# Redesigning a Minibinder Against an N-Acetyltransferase, One Variant at a Time

The target is ribosomal protein S18-alanine N-acetyltransferase from Alphaproteobacteria, and the sequence shown may be one domain of it.

Target: MKSKKNISISEVGVEGAELLSAIHKEAFYEEHEQQWKEKDFIELFSIPGTVSYLINNAEQPIGFILIRNIQDEAEIITFCILPKWCRNGYATYLLEWVINRLQQQSVKRFFLEVNENNDAAINLYQKCSFKKIGRRKGYYKSHHGAKTDALVMQIQLTD

Starting minibinder: MARKLRIFEFTYEFIDNNGKEHSVKLYAVKRPDESEDDFKKKLKKKLKKSIKRAAKRYGFDPGSVTLDSLSFKSPLTILN

The predicted pose of the binder on its target:
């Protein structure tokens, strides 16, 4: 397929905060309370170890991952692919690319929290060799006030 | 509902106090309801902030970067 060879990934910092916010808002369009503004990304980039990677198809931005990498640990802060490009393997591609990069940087553990009800994300992370290592009870609140747990998932990046 | 956002990518370059060349890429997003004048004001503000951050990080005279020294790509990518 002609489109597969045009994928690129680039590091984006605070100068891209408005772009990241635009992608985030579009990816979470139906979930207004989860949308982050440009200022939220600017604040995140002021925290040491914050880095983002933008994935493009034919120079068009299609998604990104924002992580925090401190010493030998990294965590996913947010991760989204625009709805038009979902279910095409781009999330897996970007996550595997980041895992490989973190291994090259001698990062030992890469972890995340995910809503226990988010089966699609859990499946994605398991395909990328993340394993459940914990649970945080009542971590998420719905707009109806119901609480759900976060699963803590991790991939070990050292032998 | 389709939403059309115009993404502007532009670059400025500078030489730091150690003689090393650098290139900084910025992104700005123009909303359909944003006037050209408001967008231009936003661009100038974003550029000034970026240059100030780069000058603090790398060491150079921020006055050495002017609008005339910018390079632009054609507007990229319409998010749909």
């Amino acid at each position: 397929m002609k489109s597969k060879k045009n994928i690129s990934i680039s590091e984006v910092g605070v100068e891209g905060a408005e772009l990241l916010s635009a992608i985030h808002k579009e990816a979470f369009y139906e979930e207004h309370e989860q949308q982050w503004k440009e200022k939220d990304f600017i604040e995140l980039f002021s925290i040491p170890g914050t880095v983002s990677y933008l994935i493009n198809n034919a120079e068009q931005p299609i998604g990104f991952i924002l992580i925090r990498n401190i010493q030998d640990e990294a965590e996913i802060i947010t991760f989204c692919i625009l709805p038009k490009w979902c279910r095409n393997g781009y999330a897996t591609y970007l996550l595997e690319w980041v895992i490989n990069r973190l291994q090259q940087q001698s990062v030992k553990r890469f972890f995340l929290e995910v809503n226990e009800n988010n089966d699609a994300a859990i499946n994605l992370y398991q395909k990328c060799s993340f394993k459940k290592i914990g649970r945080r009870k009542g971590y998420y609140k719905s707009h109806h006030g119901a609480k759900t747990d976060a699963l803590v998932m991790q991939i070990q990046l050292t032998d | 509902m389709a939403r059309k956002l115009r993404i502007f990518e532009f670059t400025y370059e500078f030489i730091d106090n150690n003689g090393k060349e650098h290139s900084v890429k910025l992104y700005a997003v123009k909303r359909p309801d944003e006037s050209e004048d408001d967008f231009k004001k936003k661009l100038k503000k974003k550029l000034k902030k970026s240059i100030k951050r780069a000058a603090k990080r790398y060491g150079f005279d921020p006055g050495s970067v002017t609008l005339d020294s910018l390079s632009f790509k054609s507007p990229l990518t319409i998010l749909n």

Every structure and every binding outcome here was computed from predicted interfaces; nothing has been measured.

## 1. T77V

The first variant carried a single replacement, T77V, on the binder's strand 5. The old threonine only grazed the target's Q60.

The T77V mutation spared affinity for the target, as far as the prediction could tell, and the incumbent stayed in place.

V77 brushed Q60 just as lightly as T77 had. The two side chains are close in size, and with so little contact at stake, the swap probably had little to change.

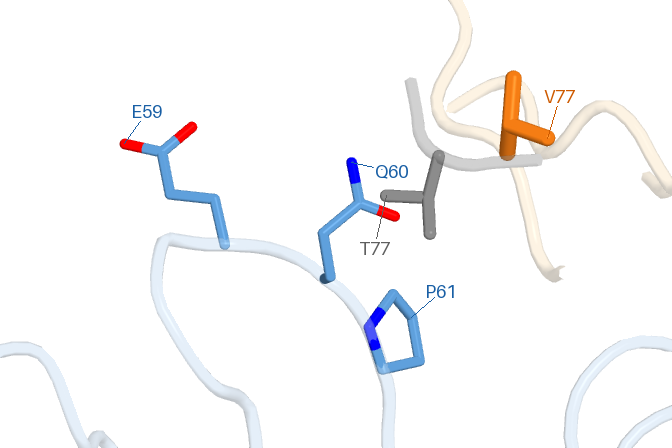
Close-up of T77V beside the target's E59, Q60 and P61, with the old side chain in gray, the new one in orange and the target's residues in blue. Each close-up shows one of several predicted models, with close polar atoms joined by dashes; the text follows the consensus of the predictions, so the two can differ.

## 2. K25P and T77V

T77V came back, this time alongside K25P on strand 3. In the incumbent, K25 lightly touched the target's E15, and T77 again did little more than graze Q60.

Given K25P and T77V together, the binder was predicted to bind the target worse, so neither was kept.

P25 still sat lightly against E15. V77 now paired backbone to backbone with the target's E59, and the binder's I78 packed on P61, but the salt bridge from the binder's K73 to E59 disappeared. Proline cannot offer a backbone N–H and often disturbs a strand, which may be the cost here. T77V alone had looked neutral, so suspicion falls on K25P or on the combination.

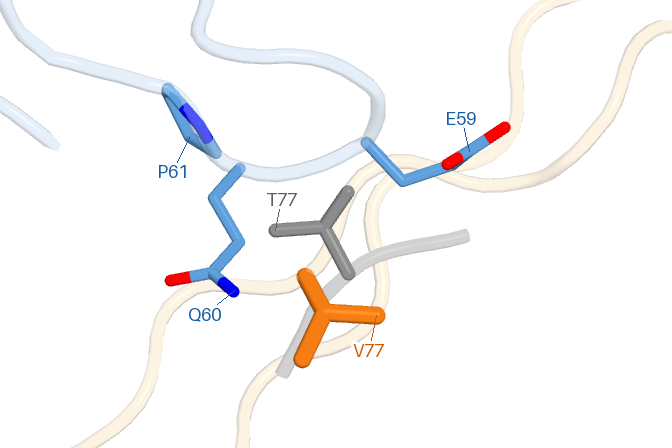
Close-up of T77V, from the variant that also carried K25P, with the target's E59, Q60 and P61.

## 3. V29S and L79F

This variant paired V29S, on strand 3, with L79F, in the loop near the binder's C-terminus. V29's backbone hydrogen-bonded to the target's E18 while its side chain packed on E18 and A22. L79 had no steady contact.

With V29S and L79F on board, the binder's engagement with the target was predicted to be severely impaired. The incumbent stood.

The model did not settle on a trustworthy docked arrangement, so there are no new contacts to interpret. Serine is smaller and more polar than valine, and it probably gave up the packing against A22. L79F changed at the same time, so the blame cannot be assigned to one residue.

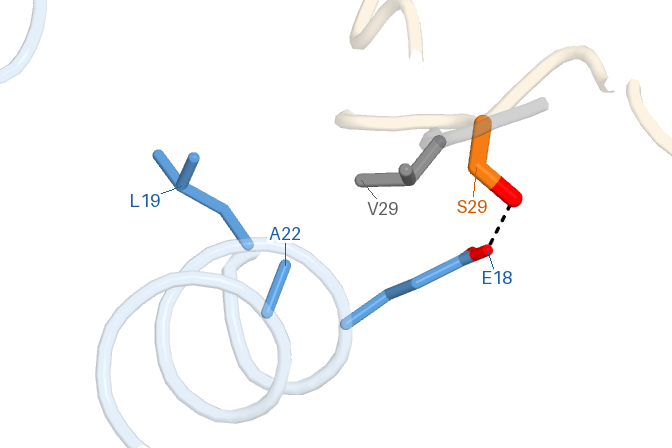
Close-up of V29S with the target's E18, L19 and A22.

## 4. R3K and V29F

Position 29 was changed again, now to phenylalanine, together with R3K on strand 1. R3 formed a salt bridge with the target's E26, and it hydrogen-bonded to and packed on the target's Y29. The binder's own V29 held E18 through its backbone and packed on E18 and A22.

My read on R3K and V29F was a probable large loss in affinity. Both were dropped.

Again the prediction gave no dependable pose. Phenylalanine is much bulkier than valine, and the space beside E18 and A22 may not have had room for it. R3K kept the positive charge but changed the side chain's shape, and its share of the loss is unknown.

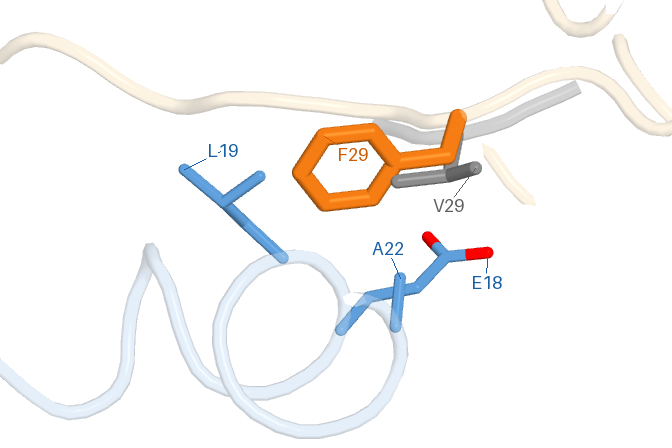
Close-up of V29F, with the variant laid onto the earlier design's pose, beside the target's E18, L19 and A22.

## 5. F10V and K73L

Next came F10V on strand 2 and K73L in the loop before strand 5. F10 had no steady contact with the target. K73 made a salt bridge with the target's E59.

The variant with F10V and K73L was predicted to bind the target more avidly than the incumbent. It became the new incumbent, and both replacements were carried forward.

V10 still touched nothing, and L73 rested only lightly against E59 and P61. The whole pose shifted, however. The binder's V29 now also packed on the target's L19, while S74 paired backbone to backbone with E59 and packed on Q60. The gain may come from that resettling, which seems to have outweighed the lost salt bridge. Which of the two replacements prompted it cannot be told.

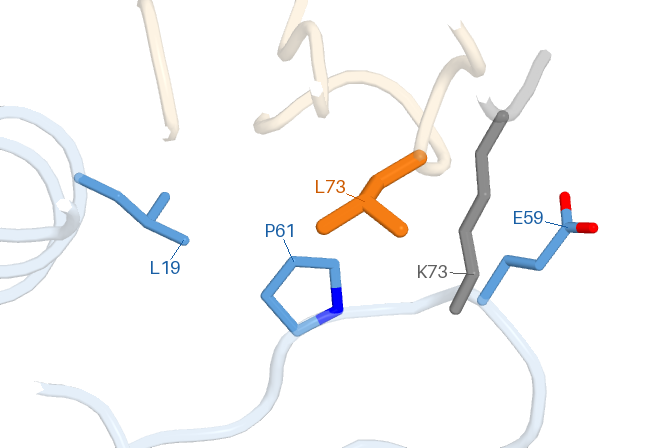
Close-up of K73L, with the old binder laid onto the new pose, beside the target's L19, E59 and P61.

## 6. Y27K and L79F

This variant put Y27K on strand 3 and tried L79F again. Y27 packed on the target's G16 and L19, with a backbone-to-backbone hydrogen bond to E15. In the shifted pose, L79 had gained a role: its backbone hydrogen-bonded to the target's E26, and its side chain packed there too.

Y27K and L79F were expected to weaken binding greatly, and the incumbent was unchanged.

No reliable pose emerged. Lysine has no aromatic ring and carries a charge, so it was probably a poor substitute for tyrosine against G16 and L19. L79F may have added to the damage.

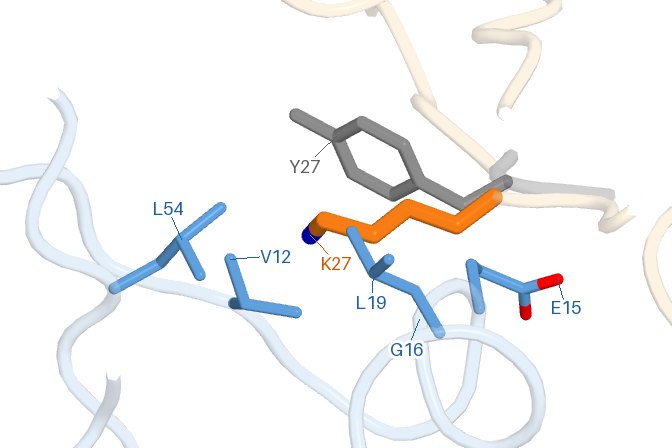
Close-up of Y27K, with the variant laid onto the earlier design's pose, beside the target's V12, E15, G16, L19 and L54.

## 7. I7V

Here a single replacement was made on strand 2: I7V. The isoleucine packed on the target's L19.

The I7V mutation compromised the predicted affinity for the target, and it was not kept.

V7 still packed on L19. The losses were elsewhere: the binder's S74 no longer paired with E59, and its L76 came away from the target's A22 and L82. Valine is slightly smaller than isoleucine, so it may have supported the surrounding packing a little less well in this background.

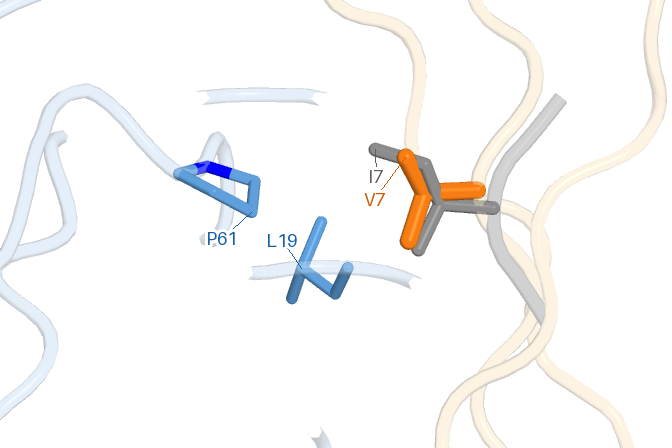
Close-up of I7V with the target's L19 and P61.

## 8. K42I and S50D

Attention moved to helix 1, with K42I and S50D in one variant. K42 made a salt bridge with the target's E18, and S50 hydrogen-bonded to the target's E15.

Given K42I and S50D, the binder was predicted to bind the target far worse. The incumbent held.

The prediction offered no pose worth reading in detail. The chemistry still suggests a reason: one replacement removed a positive charge facing E18, and the other placed a negative charge near E15, where like charges repel. The two were never separated.

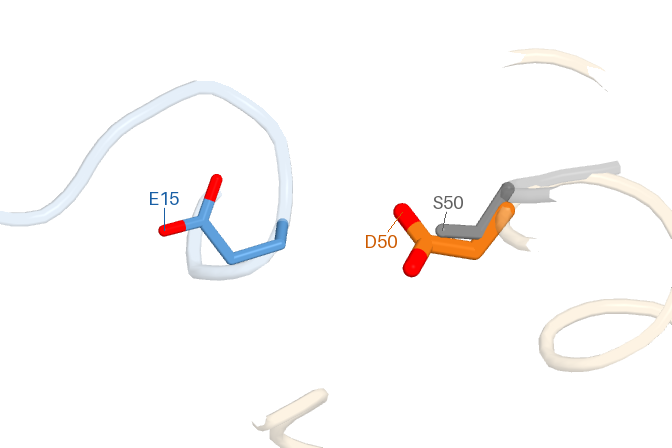
Close-up of S50D with the target's E15.

## 9. R31F

R31F was a single replacement in the loop after strand 3. The arginine had no steady contact with the target.

With R31F in place, the binder's engagement with the target was predicted to be impaired, so R31 stayed.

F31 brushed against the target's E18 without really settling on it. Meanwhile S74 lost its backbone pairing with E59, L76 left A22, and L79 stopped packing on E26. Those losses lie away from the replacement, and the contacts do not show why it would cause them.

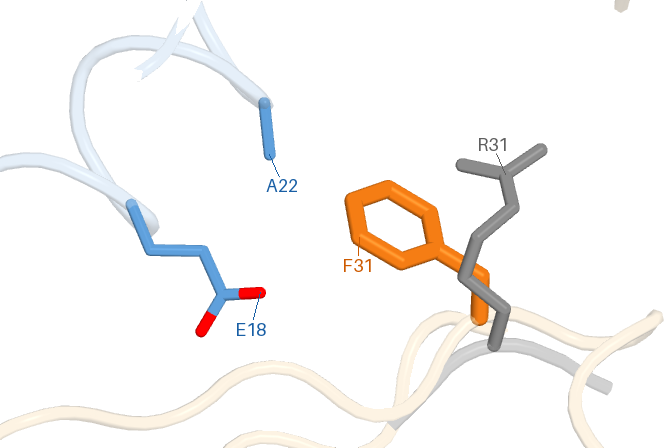
Close-up of R31F with the target's E18 and A22.

## 10. V29I and L73V

This variant combined V29I on strand 3 with L73V in the loop. V29 held E18 through its backbone and packed on the target's E18 and L19. L73 lay lightly against E59 and P61.

My read on V29I and L73V was a probable loss in affinity. Neither was adopted.

I29 kept everything V29 had and also reached A22, so its local contacts looked slightly richer. V73, being shorter, touched nothing steadily. S74's pairing with E59 and L79's packing on E26 were lost as well. The shorter side chain at 73 may have loosened that edge, though V29I cannot be cleared.

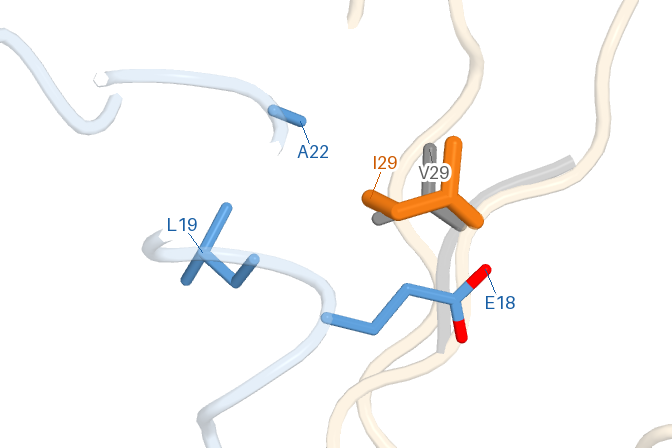
Close-up of V29I with the target's E18, L19 and A22.

## 11. I7L and A28I

Next were I7L on strand 2 and A28I on strand 3. I7 packed on the target's L19, and A28 barely met E18.

The variant with I7L and A28I was predicted to bind the target far less avidly than the incumbent, which stayed as it was.

L7 actually reached more of the target, packing on both L19 and P61, and L76 joined it on P61. I28 touched E18 no more than alanine had. Against that, K46 no longer packed on E18, and S74 lost both its pairing with E59 and its packing on Q60. Isoleucine is much larger than alanine, and fitting it in may have disturbed the strand, but the contacts alone do not explain so large a drop.

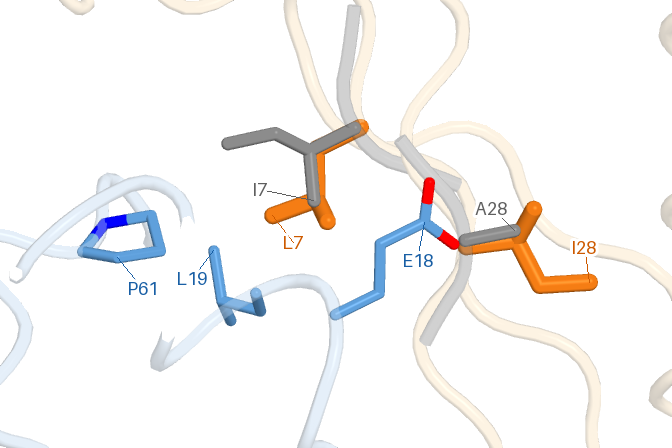
Close-up of I7L and A28I with the target's E18, L19 and P61.

## 12. R31F and F72E

R31F returned, now partnered with F72E on strand 4. R31 had no steady contact, and F72 only skimmed the target's E59.

R31F and F72E together were expected to improve binding. The variant became the new incumbent, with both replacements carried forward.

This time F31 packed properly on E18, while E72 made no steady contact and L79 lost its packing on E26. The new packing at E18 is the one visible gain and may account for the improvement. R31F had looked unfavorable by itself, so F72E seems to have mattered in this pairing, though it was never tried alone.

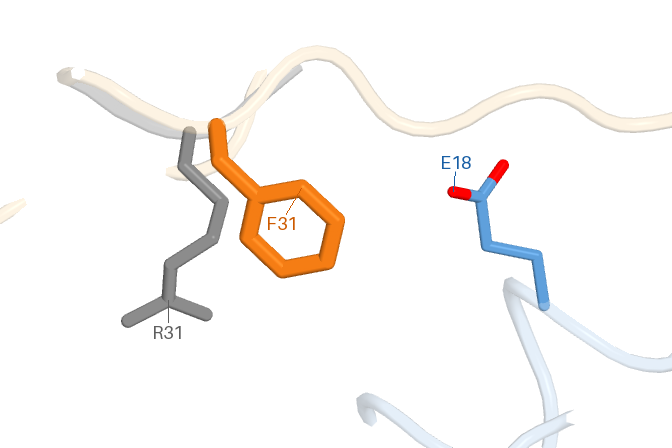
Close-up of R31F, from the variant that also carried F72E, with the target's E18.

## 13. A54R

A54R was a single replacement on helix 1. The alanine had no steady contact with the target.

The A54R mutation boosted the predicted affinity for the target, and R54 was carried into the new incumbent.

R54 formed a salt bridge with the target's E15. A positive side chain meeting a negative one is the likely reason, and since nothing else was changed, the predicted gain belongs to this replacement.

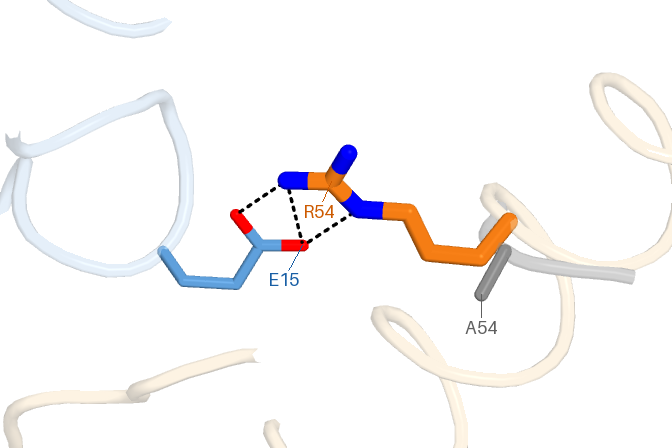
Close-up of A54R with the target's E15.

## 14. S74H and N80L

This variant made two replacements in loops near the C-terminus, S74H and N80L. S74 paired backbone to backbone with the target's E59 and packed on Q60. N80 hydrogen-bonded to the target's E26 and packed on Y29.

Given S74H and N80L, the binder was predicted to bind the target far worse, and both were set aside.

H74 kept the backbone pairing and packed on E59 as well as Q60, and L73 now packed on P61. L80, however, had no steady contact. Leucine's side chain cannot hydrogen-bond, so losing N80's hold on E26 is the plainest candidate for the cost. S74H may still have contributed.

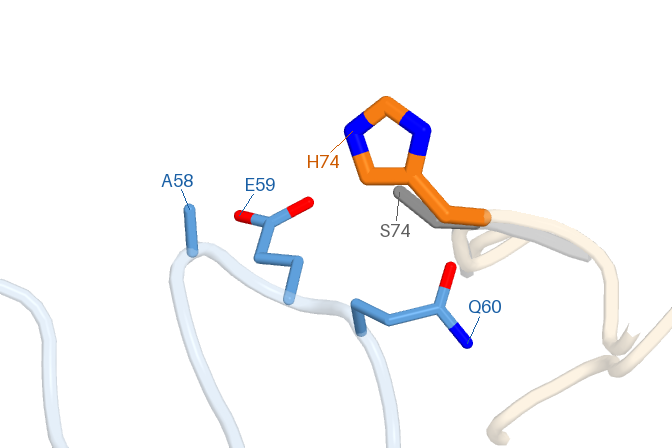
Close-up of S74H with the target's A58, E59 and Q60.

## 15. A2E, I7V and I78L

Three replacements came together: A2E near the N-terminus, I7V on strand 2, and I78L on strand 5. A2 touched nothing steadily, I7 packed on the target's L19 and P61, and I78 packed on E26.

With A2E, I7V and I78L, the binder's engagement with the target was predicted to be enhanced. All three entered the new incumbent.

E2 formed a salt bridge with the target's K84 and packed on it. V7 kept L19 but let go of P61, which L76 took up along with L19. L78 packed on E26 as before, and T77 gained a hydrogen bond to Q60. K46 lost its salt bridge with E18, and L76 left A22. The new pairing of opposite charges at K84 is a likely contributor, but the trio was not dissected. I7V had looked unfavorable alone, so its presence here does not make it the cause.

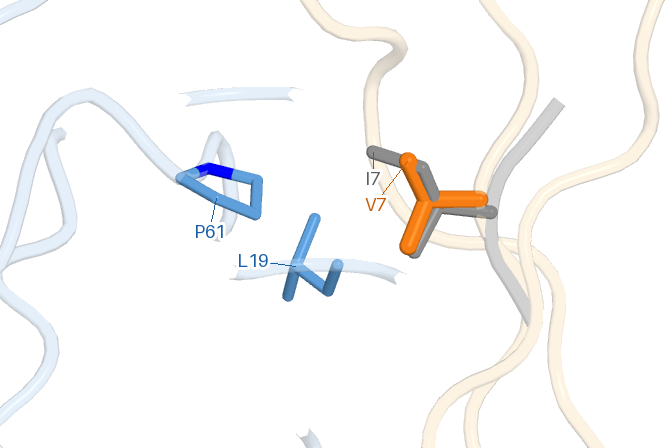
Close-up of I7V, from the variant that also carried A2E and I78L, with the target's L19 and P61.

## 16. H22K, K46Q and L76S

Another triple followed: H22K on strand 3, K46Q on helix 1, and L76S on strand 5. H22 had no steady contact. K46 packed on the target's E18 and made a salt bridge with E38. L76 was buried among the target's L19, I23, P61 and L82.

My read on H22K, K46Q and L76S was a probable large loss in affinity. The incumbent remained.

S76 packed on Q60 and hydrogen-bonded to P61's backbone, giving up the greasy cluster. Q46 hydrogen-bonded to E18 but lost the salt bridge with E38, and K22 still touched nothing. E2 also lost K84, and T77 lost Q60. F31 and the binder's L5 did pick up packing on A22, and K42 on E18, evidently without making up the difference. Serine is too small and polar to replace leucine among those nonpolar neighbors, which is probably a major part of the loss.

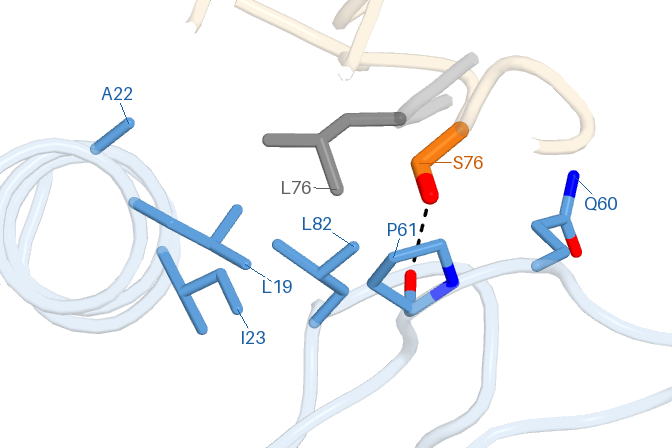
Close-up of L76S with the target's L19, A22, I23, Q60, P61 and L82.

## 17. L26I and L78Y

This variant carried L26I on strand 3 and L78Y on strand 5. L26 packed on the target's E15, and L78 packed on E26.

The variant with L26I and L78Y was predicted to bind the target less avidly than the incumbent, so both leucines stayed.

I26 packed on E15 just as before. Y78 kept E26 and added a hydrogen bond to A22's backbone, K46 regained its salt bridge with E18, and L76 returned to A22. On the other side, L76 lost L82, T77 lost Q60, and E2 no longer packed on K84. Tyrosine's extra bulk may have displaced these neighbors, though the mixed contacts leave that uncertain.

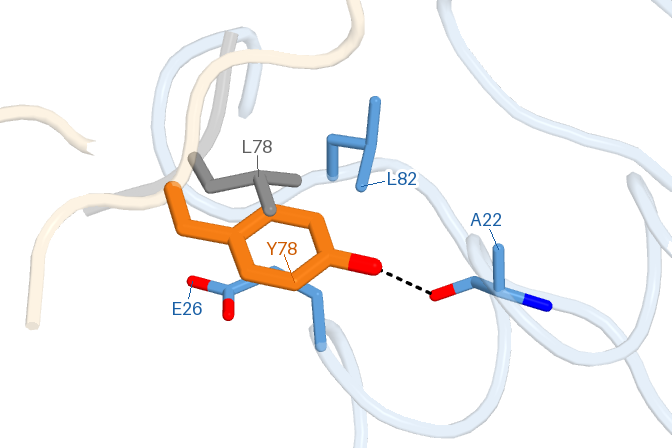
Close-up of L78Y with the target's A22, E26 and L82.

## 18. V29H

V29H was a single replacement on strand 3. V29's backbone hydrogen-bonded to the target's E18, and its side chain packed on E18 and L19.

V29H was expected to weaken binding greatly, and it was not carried forward.

No credible pose came out of the model. Histidine is larger and more polar than valine, so it was probably a poor match for the packing against L19. With no second replacement present, this predicted loss can be laid to position 29.

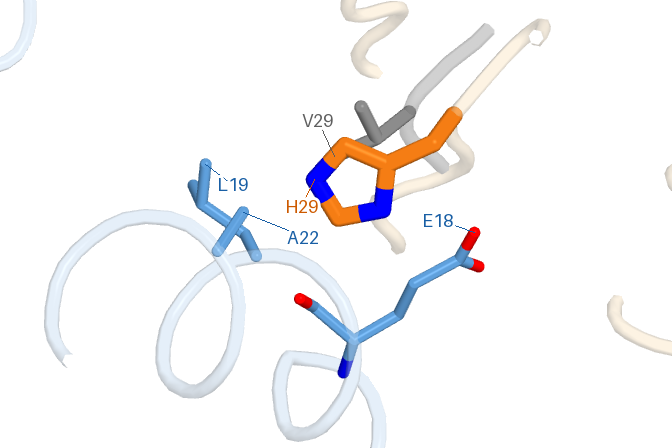
Close-up of V29H with the target's E18, L19 and A22.

## The best design

The overall best was the incumbent established by A2E, I7V and I78L, which also carried F10V, K73L, R31F, F72E and A54R. It was predicted to bind far better than the starting design.

Final minibinder: MERKLRVFEVTYEFIDNNGKEHSVKLYAVKFPDESEDDFKKKLKKKLKKSIKRRAKRYGFDPGSVTLDSLSELSPLTLLN

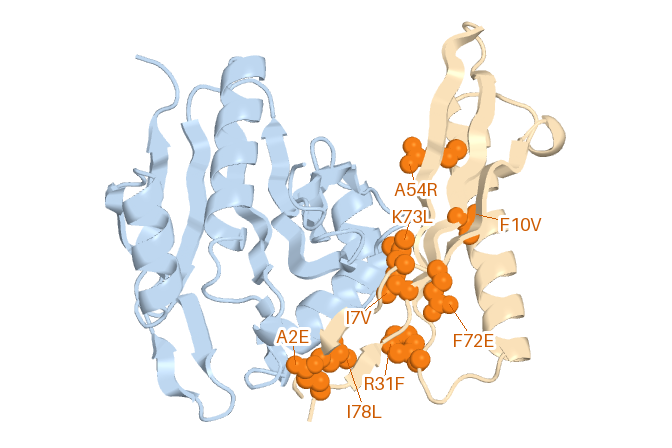
The whole final complex, with the target in pale blue, the binder in pale orange, and the side chains that differ from the start shown as orange spheres.

## What this target wants from a binder

The predictions favor a binder that meets the target's acidic patch with positive charge and its small nonpolar surface with compact, greasy side chains.

Binder position 29 looked the most demanding. Valine, packed beside the target's E18 and L19, was never bettered: histidine alone was predicted to be very costly, while serine, phenylalanine and isoleucine all appeared in losing pairs. Nearby, Y27 suits G16 and L19, and lysine there fared badly in a pair. L76 fits among L19, I23, P61 and L82, where a small polar residue is best avoided. Position 7 wants a modest nonpolar residue; valine lost alone yet was kept within a winning trio, so context matters.

On helix 1, the target's E15, E18 and E38 favor basic partners. R54 is the cleanest example, and K42 and K46 play similar parts. S50 suits E15, and an acidic residue there is a poor bet, though it was tested only alongside K42I. At the far edge, the target's K84 welcomes an acidic partner such as E2.

In the C-terminal stretch, N80 is worth keeping for its hydrogen bond to E26, and leucine at 78 looks safer than tyrosine, though both lessons come from paired replacements. Leucine at 73 came in with a gain, while valine there was part of a loss. F31 was favored only together with F72E.

The broader lesson is that an added contact did not guarantee a better prediction. Several losing variants gained contacts at the changed residue while losing others elsewhere, so a replacement is best judged by what the whole interface keeps.